The target is Gar1, an archaeal H/ACA RNA-protein complex protein: MLVLGKVIRVTREGRLIVKARAVPKLGADVYDSAANLVGLVYDIIGPVSSPYVVVKVTSPRIRKPHYLLNRLLYATEVARRLRGVRR

The starting binder was a nanobody (VHH): QVKLEESGGGLVQAGGSLRLSCAASGSTSPIIVMGWFRQAPGKEREFVADINLIFSNKYYADSVKGRFTIYRDNYKNTVYLQMNSLKPEDTAVYYCNAIVAGLSSQYWGQGTQVTVSS

Backbone model:
């Protein structure tokens, strides 16, 4: 797994914005520091020099993801299929 | 897609034990988490316990910690919930949940009733 970065914001939709320390693959599974599943990499946004990762929370036991603010998240290096077949 | 079949529910006196089972079939993608939620009448569904099938770590709700144990079968997509020292407040329908890799693919069982009499 790679160190994704710290959670800096939770959106109104309950997604996590992570200040990226490394650029993951879209659809990669995302874990907290205790190896609990949080969700998946939904999008990568911002400038190339300072990217941010949008994490979609998929774990049903996470109701209020705000407890993850300022925490490090981790991503698998193998992408899951998010948008169908690549060319 | 994935089908989840729960079993092992029933009626038991307070202080007793039950073991729930959940068998998963039909998955075309790896199942990464399996676990249990419960819902009492008129209440919201609440988390009970889960196990990560990749890293083998377990997590428990505070209300069941020390009384319930989740574990997996080493050879098939089956998880168990051993419930000891049962209390009337554990009375609920228990639902198995599975999280499959990919586009937020969650699957739920039909539920099994657990009734703890005083």
């Amino acid at each position: 797994m790679l160190v994704l970065g710290k959670v800096i914001r939770v959106t109104r939709e309950g997604r996590l914005i992570v200040k990226a320390r490394a650029v993951p693959k879209l659809g990669a599974d995302v874990y907290d520091s205790a190896a609990n599943l949080v969700g998946l990499v939904y999008d990568i946004i911002g400038p190339v020099s300072s990217p941010y990762v949008v994490v979609k929370v998929t774990s049903p036991r996470i109701r209020k993801p705000h407890y993850l603010l300022n925490r490090l998240l981790y991503a698998t290096e193998v992408a899951r299929r998010l948008r169908g077949v690549r060319r | 897609q994935v089908k989840l079949e729960e079993s092992g529910g029933g009626l038991v006196q307070a202080g007793g034990s039950l073991r729930l089972s959940c068998a998963a079939s039909g998955s075309t993608s790896p199942i990464i988490v399996m676990g249990w939620f419960r819902q009492a009448p008129g209440k919201e569904r609440e988390f009970v316990a889960d196990i990560n099938l990749i890293f083998s770590n377990k997590y428990y709700a505070d209300s069941v910690k020390g009384r319930f144990t989740i574990y997996r079968d080493n050879y098939k997509n089956t998880v168990y919930l051993q419930m000891n020292s049962l209390k009337p407040e554990d009375t609920a329908v228990y639902y198995c949940n599975a999280i499959v890799a990919g586009l937020s693919s969650q699957y739920w069982g039909q539920g099994t009733q657990v009734t703890v009499s005083s």

Residues are numbered sequentially along each chain, not by an antibody scheme. Every structure and every effect on binding described here was computed, not measured.

The site on Gar1 combined strand residues D29, Y31, L40 and K56 with loop residues A34 to L37, T58 to R61, and R63. The nanobody's CDR1 rested on target L37, its CDR2 reached target Y31, A35, N36 and R61, and its CDR3 met target L37, T58 and P60. Its framework also took part, lying against target P60 and R61 and forming a salt bridge with target R63.

Each mutant carried one or two swaps in the nanobody and was compared with the parent, the leading design at that point.

## Mutant 1: D50Y and Y59I

The CDR2 swaps D50Y and Y59I were strongly disfavored by the calculation. In the parent, both residues lay against target R61, and D50 formed a salt bridge with it. The mutant could not be placed reliably on Gar1. Losing the negative charge is a plausible cause, though either swap could have contributed.

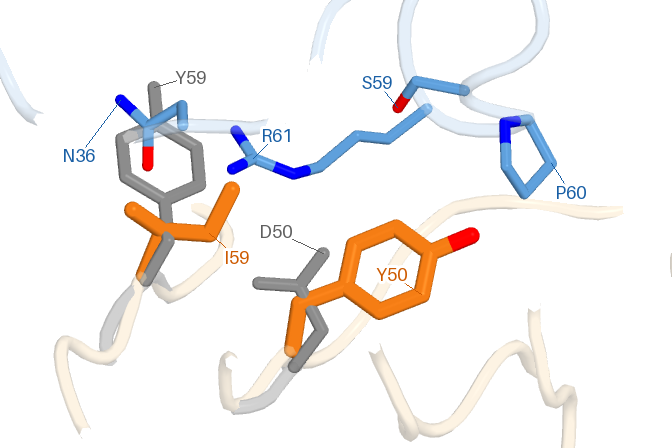
D50Y and Y59I, overlaid on the parent's pose near target P60 and R61, with old side chains gray, new ones orange and target residues blue. In every panel, a dashed line is a polar contact in that particular model; the description keeps to bonds found in a majority of the models.

## Mutant 2: D50Y and N57T

Pairing D50Y with N57T was also heavily disfavored, and left the binding mode uncertain. Besides removing the charge at position 50, it shortened CDR2 residue N57, which had hydrogen-bonded to target N36 and the backbone of target A35. Threonine may not reach those partners, but the two effects could not be separated.

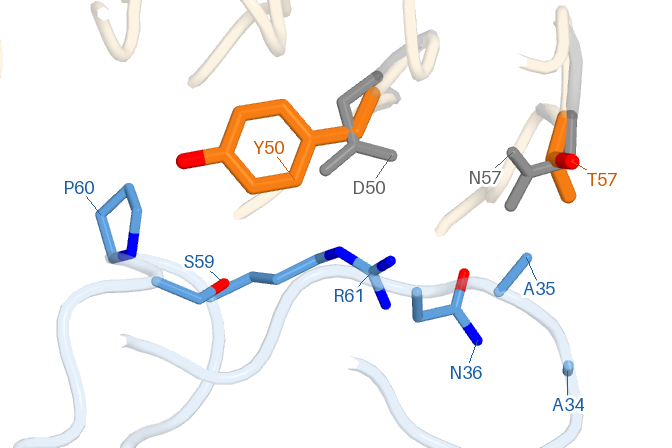
D50Y and N57T, overlaid on the parent's pose near target A35, N36 and R61.

## Mutant 3: F55L

The calculation was essentially indifferent to F55L, and the parent was kept. This CDR2 phenylalanine had touched target M1, Y31 and A35, whereas leucine held only Y31. The aromatic ring and its wider reach apparently added little.

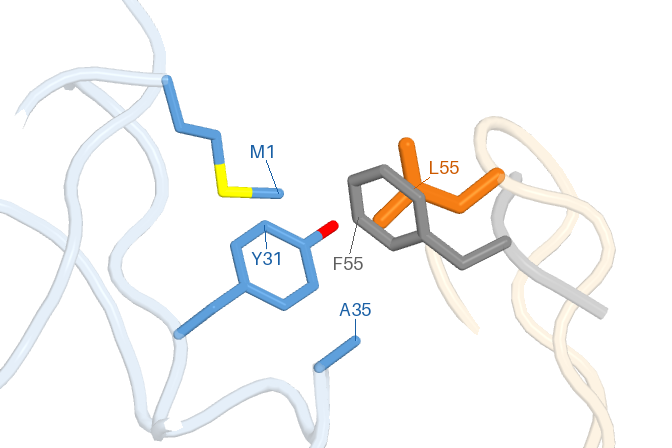
F55L beside target M1, Y31 and A35.

## Mutant 4: I32M and L103Q

I32M in CDR1, together with L103Q in CDR3, was disfavored. I32 had rested on target L37, while L103 only grazed target L40 and R81. No dependable pose emerged. A more flexible methionine might fit L37 less snugly, but the polar glutamine could also have been responsible.

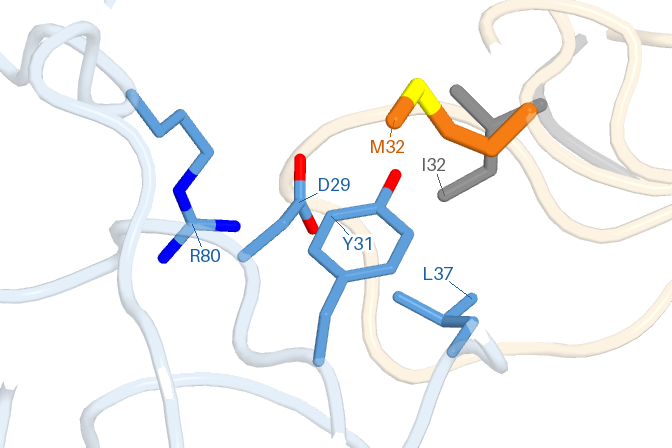
I32M beside target D29, Y31 and L37.

## Mutant 5: F55Y and Y59D

The calculation strongly disfavored F55Y with Y59D and gave no trustworthy complex. The first swap added a hydroxyl to the ring lying against target M1, Y31 and A35, and the second removed the ring beside target R61. An acid near an arginine looks attractive, but aspartate is short and may have been unable to replace the ring's packing.

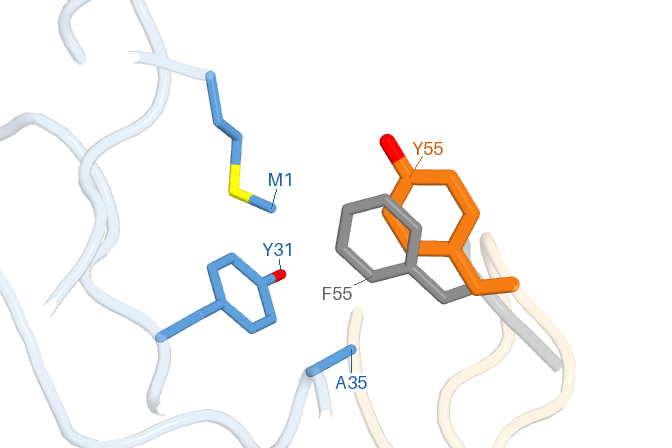
F55Y, overlaid on the parent's pose near target M1, Y31 and A35.

## Mutant 6: F55L and I99V

F55L combined with I99V was favored, and both swaps entered the parent. L55 touched target M1 and Y31, while V99 in CDR3 kept isoleucine's contacts with target L37 and P60. Elsewhere, nanobody N97 came against target P60, and nanobody L103 gained a backbone hydrogen bond to target K56. Since F55L alone had been neutral, the smaller valine probably mattered, perhaps by letting CDR3 settle closer.

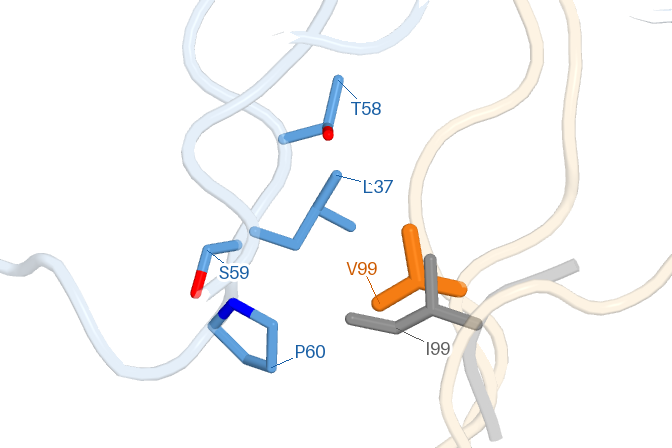
I99V beside target L37, T58 and P60.

## Mutant 7: V33T

The calculation favored V33T in CDR1, and it was carried forward. Threonine has nearly the shape of valine, with a hydroxyl in place of one methyl, and it leaned on target L37 just as valine had. The contacts did not explain the gain.

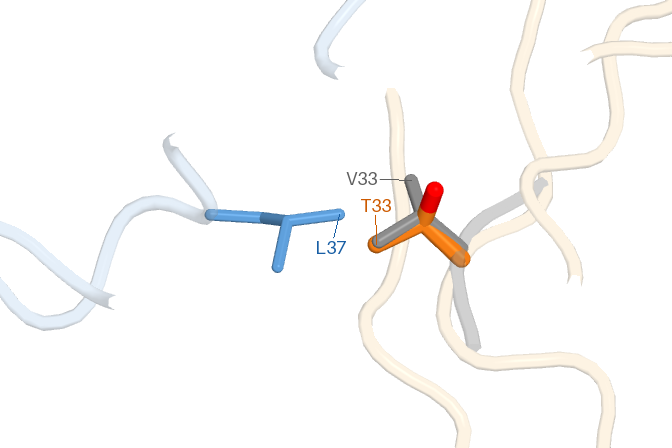
V33T beside target L37.

## Mutant 8: I32A

I32A was strongly disfavored. In the current parent, I32 touched both D29 and L37 of the target, and with alanine there the nanobody had no convincing placement. A lone methyl group was presumably too small to cover this patch.

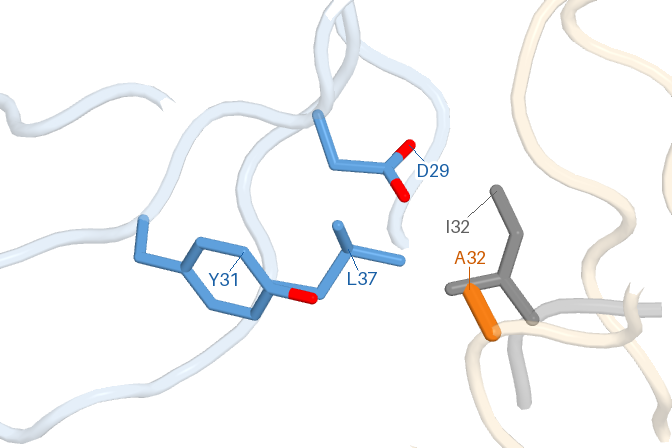
I32A beside target D29, Y31 and L37.

## Mutant 9: I32V

I32V was disfavored too, though less severely. Valine stayed on target L37 but no longer reached target D29. Together with the alanine result, this suggested that position 32 needed isoleucine's full length.

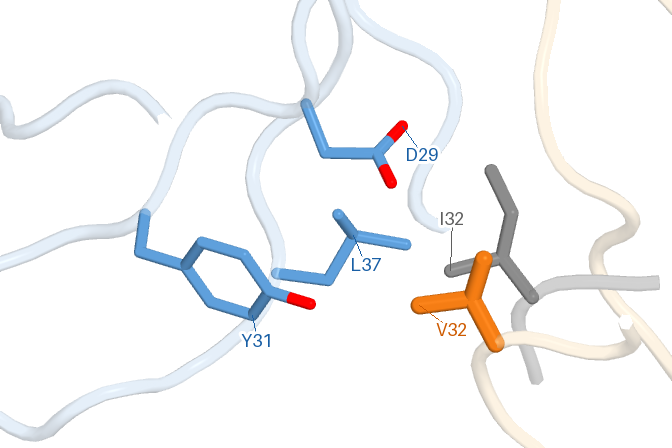
I32V beside target D29, Y31 and L37.

## Mutant 10: I54V

I54V in CDR2 was neither favored nor disfavored, so it was not adopted. Isoleucine had only brushed target D29, and valine made no lasting contact. The same trimming that was costly at position 32 seemed harmless at the rim of the interface.

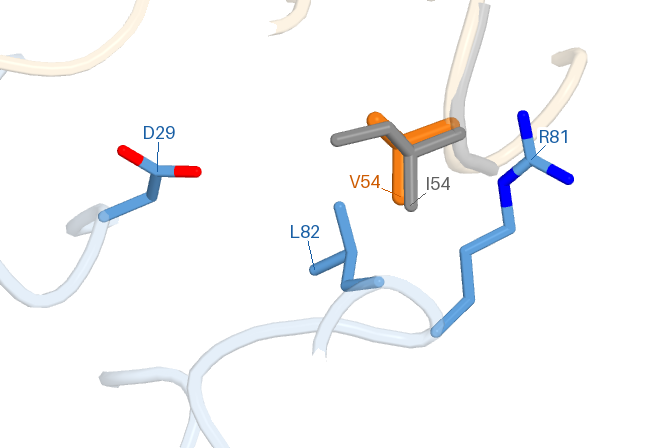
I54V near target D29, R81 and L82.

## Mutant 11: A101R

A101R in CDR3 was favored by the calculation and became part of the parent. Alanine had made no consistent contact with Gar1, whereas arginine formed a salt bridge with target D29. Its long, positively charged side chain most likely helped by reaching an acid that alanine could not.

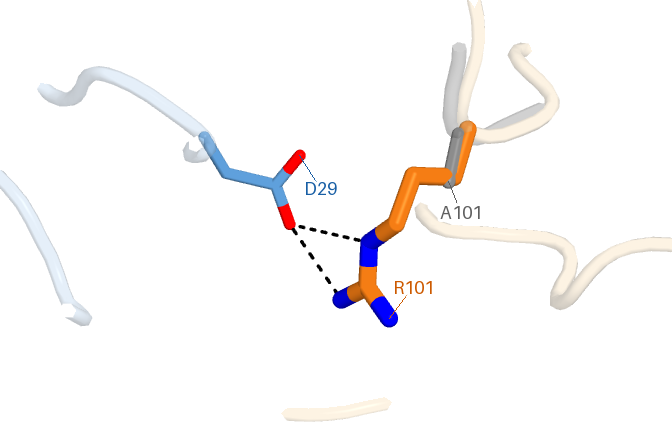
A101R beside target D29.

## Mutant 12: I32A and N57P

The pair I32A and N57P was disfavored by a wide margin, with no well-defined pose. I32A removed the bulk that met target D29 and L37, and had already been costly alone. Proline could not supply N57's side-chain hydrogen bond to the backbone of target A35, but its own share of the loss was unknown.

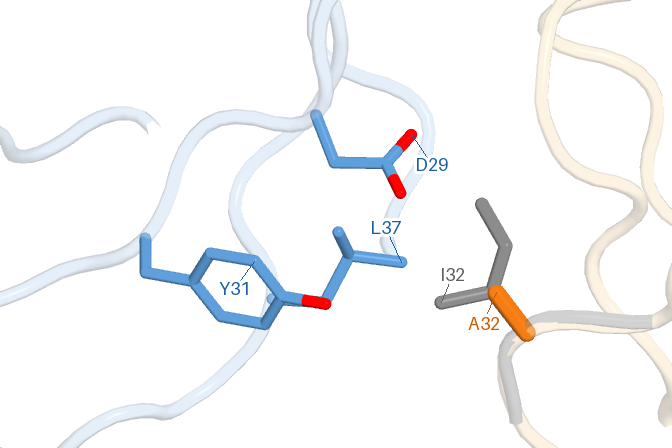
I32A, overlaid on the parent's pose near target D29, Y31 and L37.

## Mutant 13: Y59F and L103A

The calculation favored Y59F with L103A, and this mutant became the parent. Y59 had touched only R61 on the target, while F59 also met A35 and N36. L103 had lain against target Y42 and made a backbone hydrogen bond to target K56, but A103 merely skimmed target L40 and T58. Nanobody S105 and Q106 also lost their packing against target T58. Closer seating of the hydroxyl-free ring may have outweighed these losses, although neither swap was tested alone.

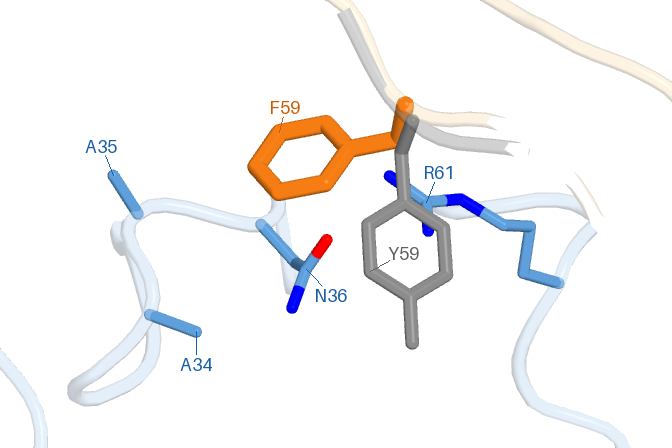
Y59F beside target A35, N36 and R61.

## Mutant 14: R101Y

R101Y was sharply disfavored. Tyrosine touched target D29, R80 and R81 and hydrogen-bonded to the R80 backbone, but the salt bridge with D29 was gone, as was the contact between nanobody I32 and D29. The broader set of contacts apparently could not make up for the charge pair.

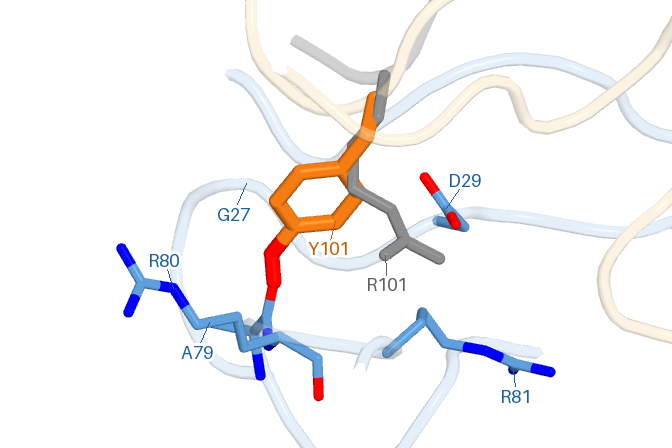
R101Y beside target D29, R80 and R81.

## Mutant 15: F59L and R101A

F59L with R101A was strongly disfavored. L59 kept target N36 and R61 but lost A35, and A101 touched target R80 instead of pairing with D29. Nanobody I32 also slipped off target D29, and nanobody D50 lost its salt bridge with target R61. Undoing the earlier gain at position 101 probably explained part of the drop, and losing the ring may have added to it.

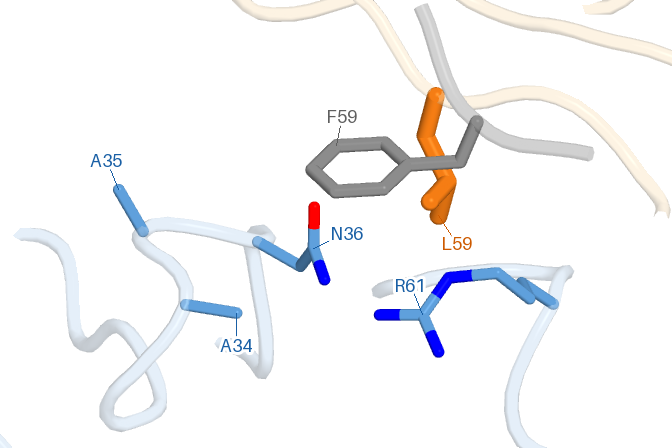
F59L beside target A35, N36 and R61.

## Mutant 16: I32K and N57E

The calculation heavily disfavored I32K with N57E and could not settle on a pose. Lysine might have paired with target D29, but it also brought a charge next to the hydrophobic target L37. Glutamate lacked the amide with which N57 had bonded to the backbone of target A35. Either mismatch could have been enough.

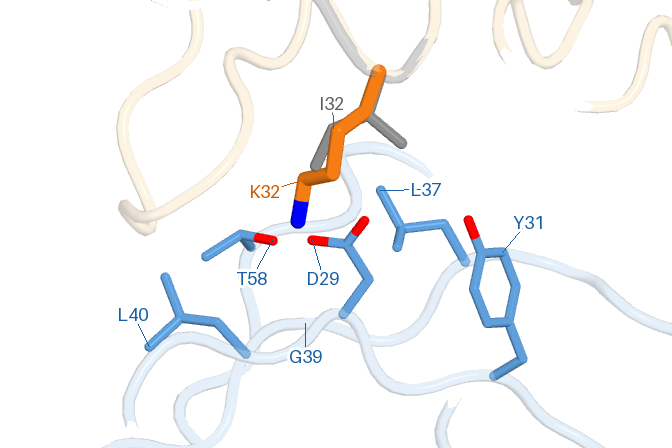
I32K, overlaid on the parent's pose near target D29, Y31 and L37.

## Mutant 17: T33F and G102L

T33F in CDR1 plus G102L in CDR3 was also strongly disfavored. T33 had sat against target L37, and G102 had lightly touched target L40. The mutant's placement was unreliable. Both swaps added considerable bulk, so crowding is a reasonable guess, as is the loss of glycine's backbone freedom.

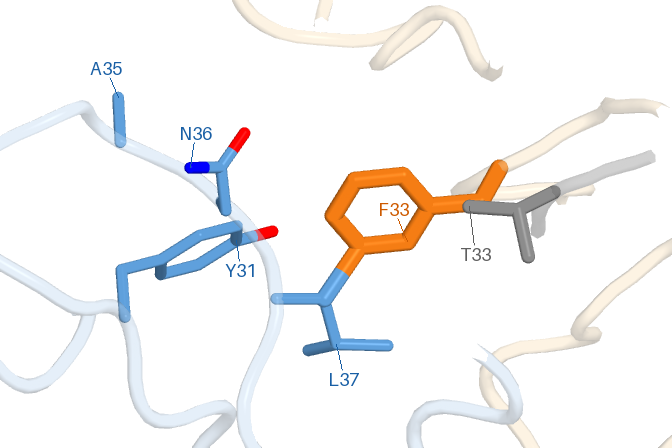
T33F beside target Y31, A35 and L37.

## Mutant 18: D50S and R101L

Combining D50S with R101L was disfavored by a large margin, and no credible complex was obtained. In the parent, D50 paired with target R61 and R101 with target D29. Neutral replacements could form neither salt bridge, which likely left the nanobody poorly anchored.

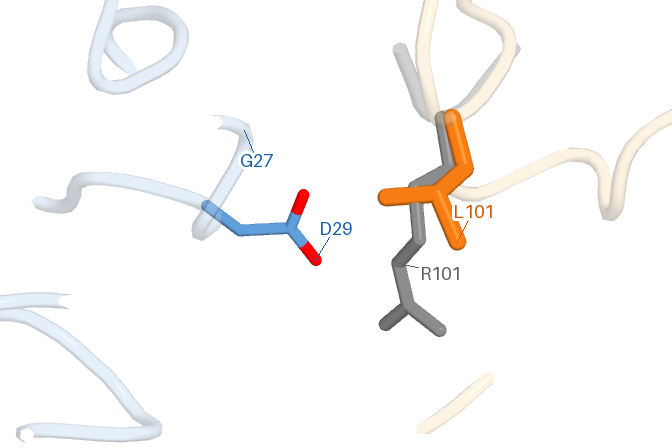
R101L, overlaid on the parent's pose near target G27 and D29.

## Mutant 19: F59W and R101P

The calculation strongly disfavored F59W with R101P. Tryptophan touched target A34, N36 and R61 and hydrogen-bonded to N36, and nanobody S105 regained contact with target T58. Proline, however, gave up the salt bridge with target D29 and only grazed target R81. That loss fitted the other results at position 101, so tryptophan itself could not be judged.

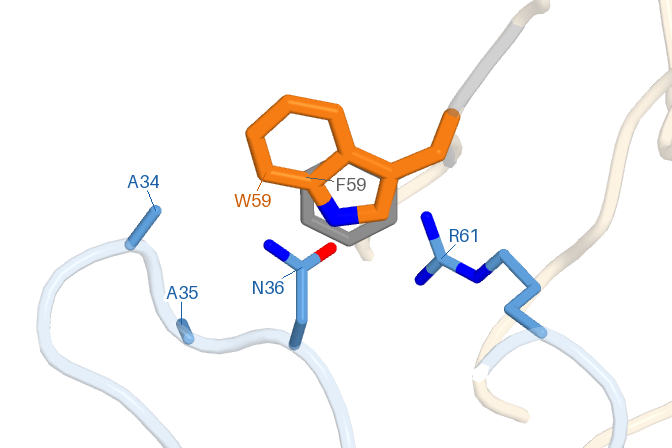
F59W beside target A34, N36 and R61, with the parent overlaid on the mutant's pose.

## The resulting design

The best design overall was mutant 13, which carried V33T, F55L, Y59F, I99V, A101R and L103A. The calculation favored it strongly over the starting nanobody, and its interface was modelled with confidence.

Its sequence was: QVKLEESGGGLVQAGGSLRLSCAASGSTSPIITMGWFRQAPGKEREFVADINLILSNKFYADSVKGRFTIYRDNYKNTVYLQMNSLKPEDTAVYYCNAVVRGASSQYWGQGTQVTVSS

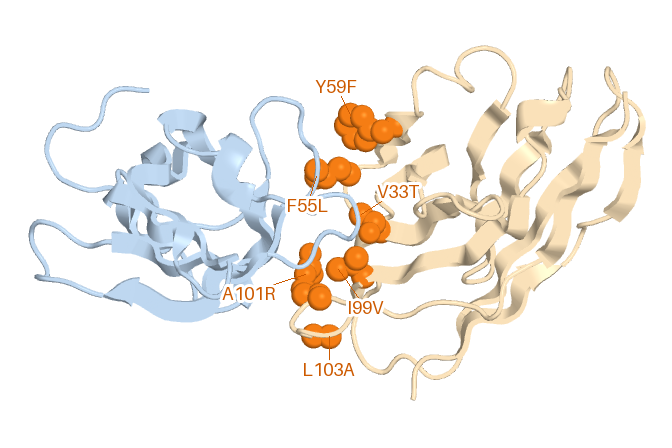
The final complex, with Gar1 pale blue, the nanobody pale orange and side chains that differ from the start as orange spheres.

## What Gar1 wants from a binder

The predictions favored complementary charges around a closely fitted hydrophobic patch. The clearest charge preference was arginine at nanobody position 101, facing target D29. Aspartate at position 50, facing target R61, also looked important, although it was only ever replaced alongside another swap.

Around target L37 and P60, the predictions favored branched side chains of the right size: isoleucine at nanobody position 32, threonine at 33 and valine at 99. In CDR2, the preferred design had phenylalanine at 59 against target A35, N36 and R61, and asparagine at 57 bonding to the A35 backbone. Positions 54 and 55 tolerated modestly smaller hydrophobic residues.

Other contacts persisted without being tested. Nanobody F37, F47 and W108 lay against the target's P60 and R61 loop, E44 and R45 engaged target R63, and Q106 bonded to the backbone of target T58.

The predictions argued against shortening nanobody I32 or giving up either the D50 or the R101 salt bridge, even where a replacement touched more of the target. On the weaker evidence of paired swaps, they also discouraged replacing N57, removing the ring at 59, and adding bulk at 33 and 102.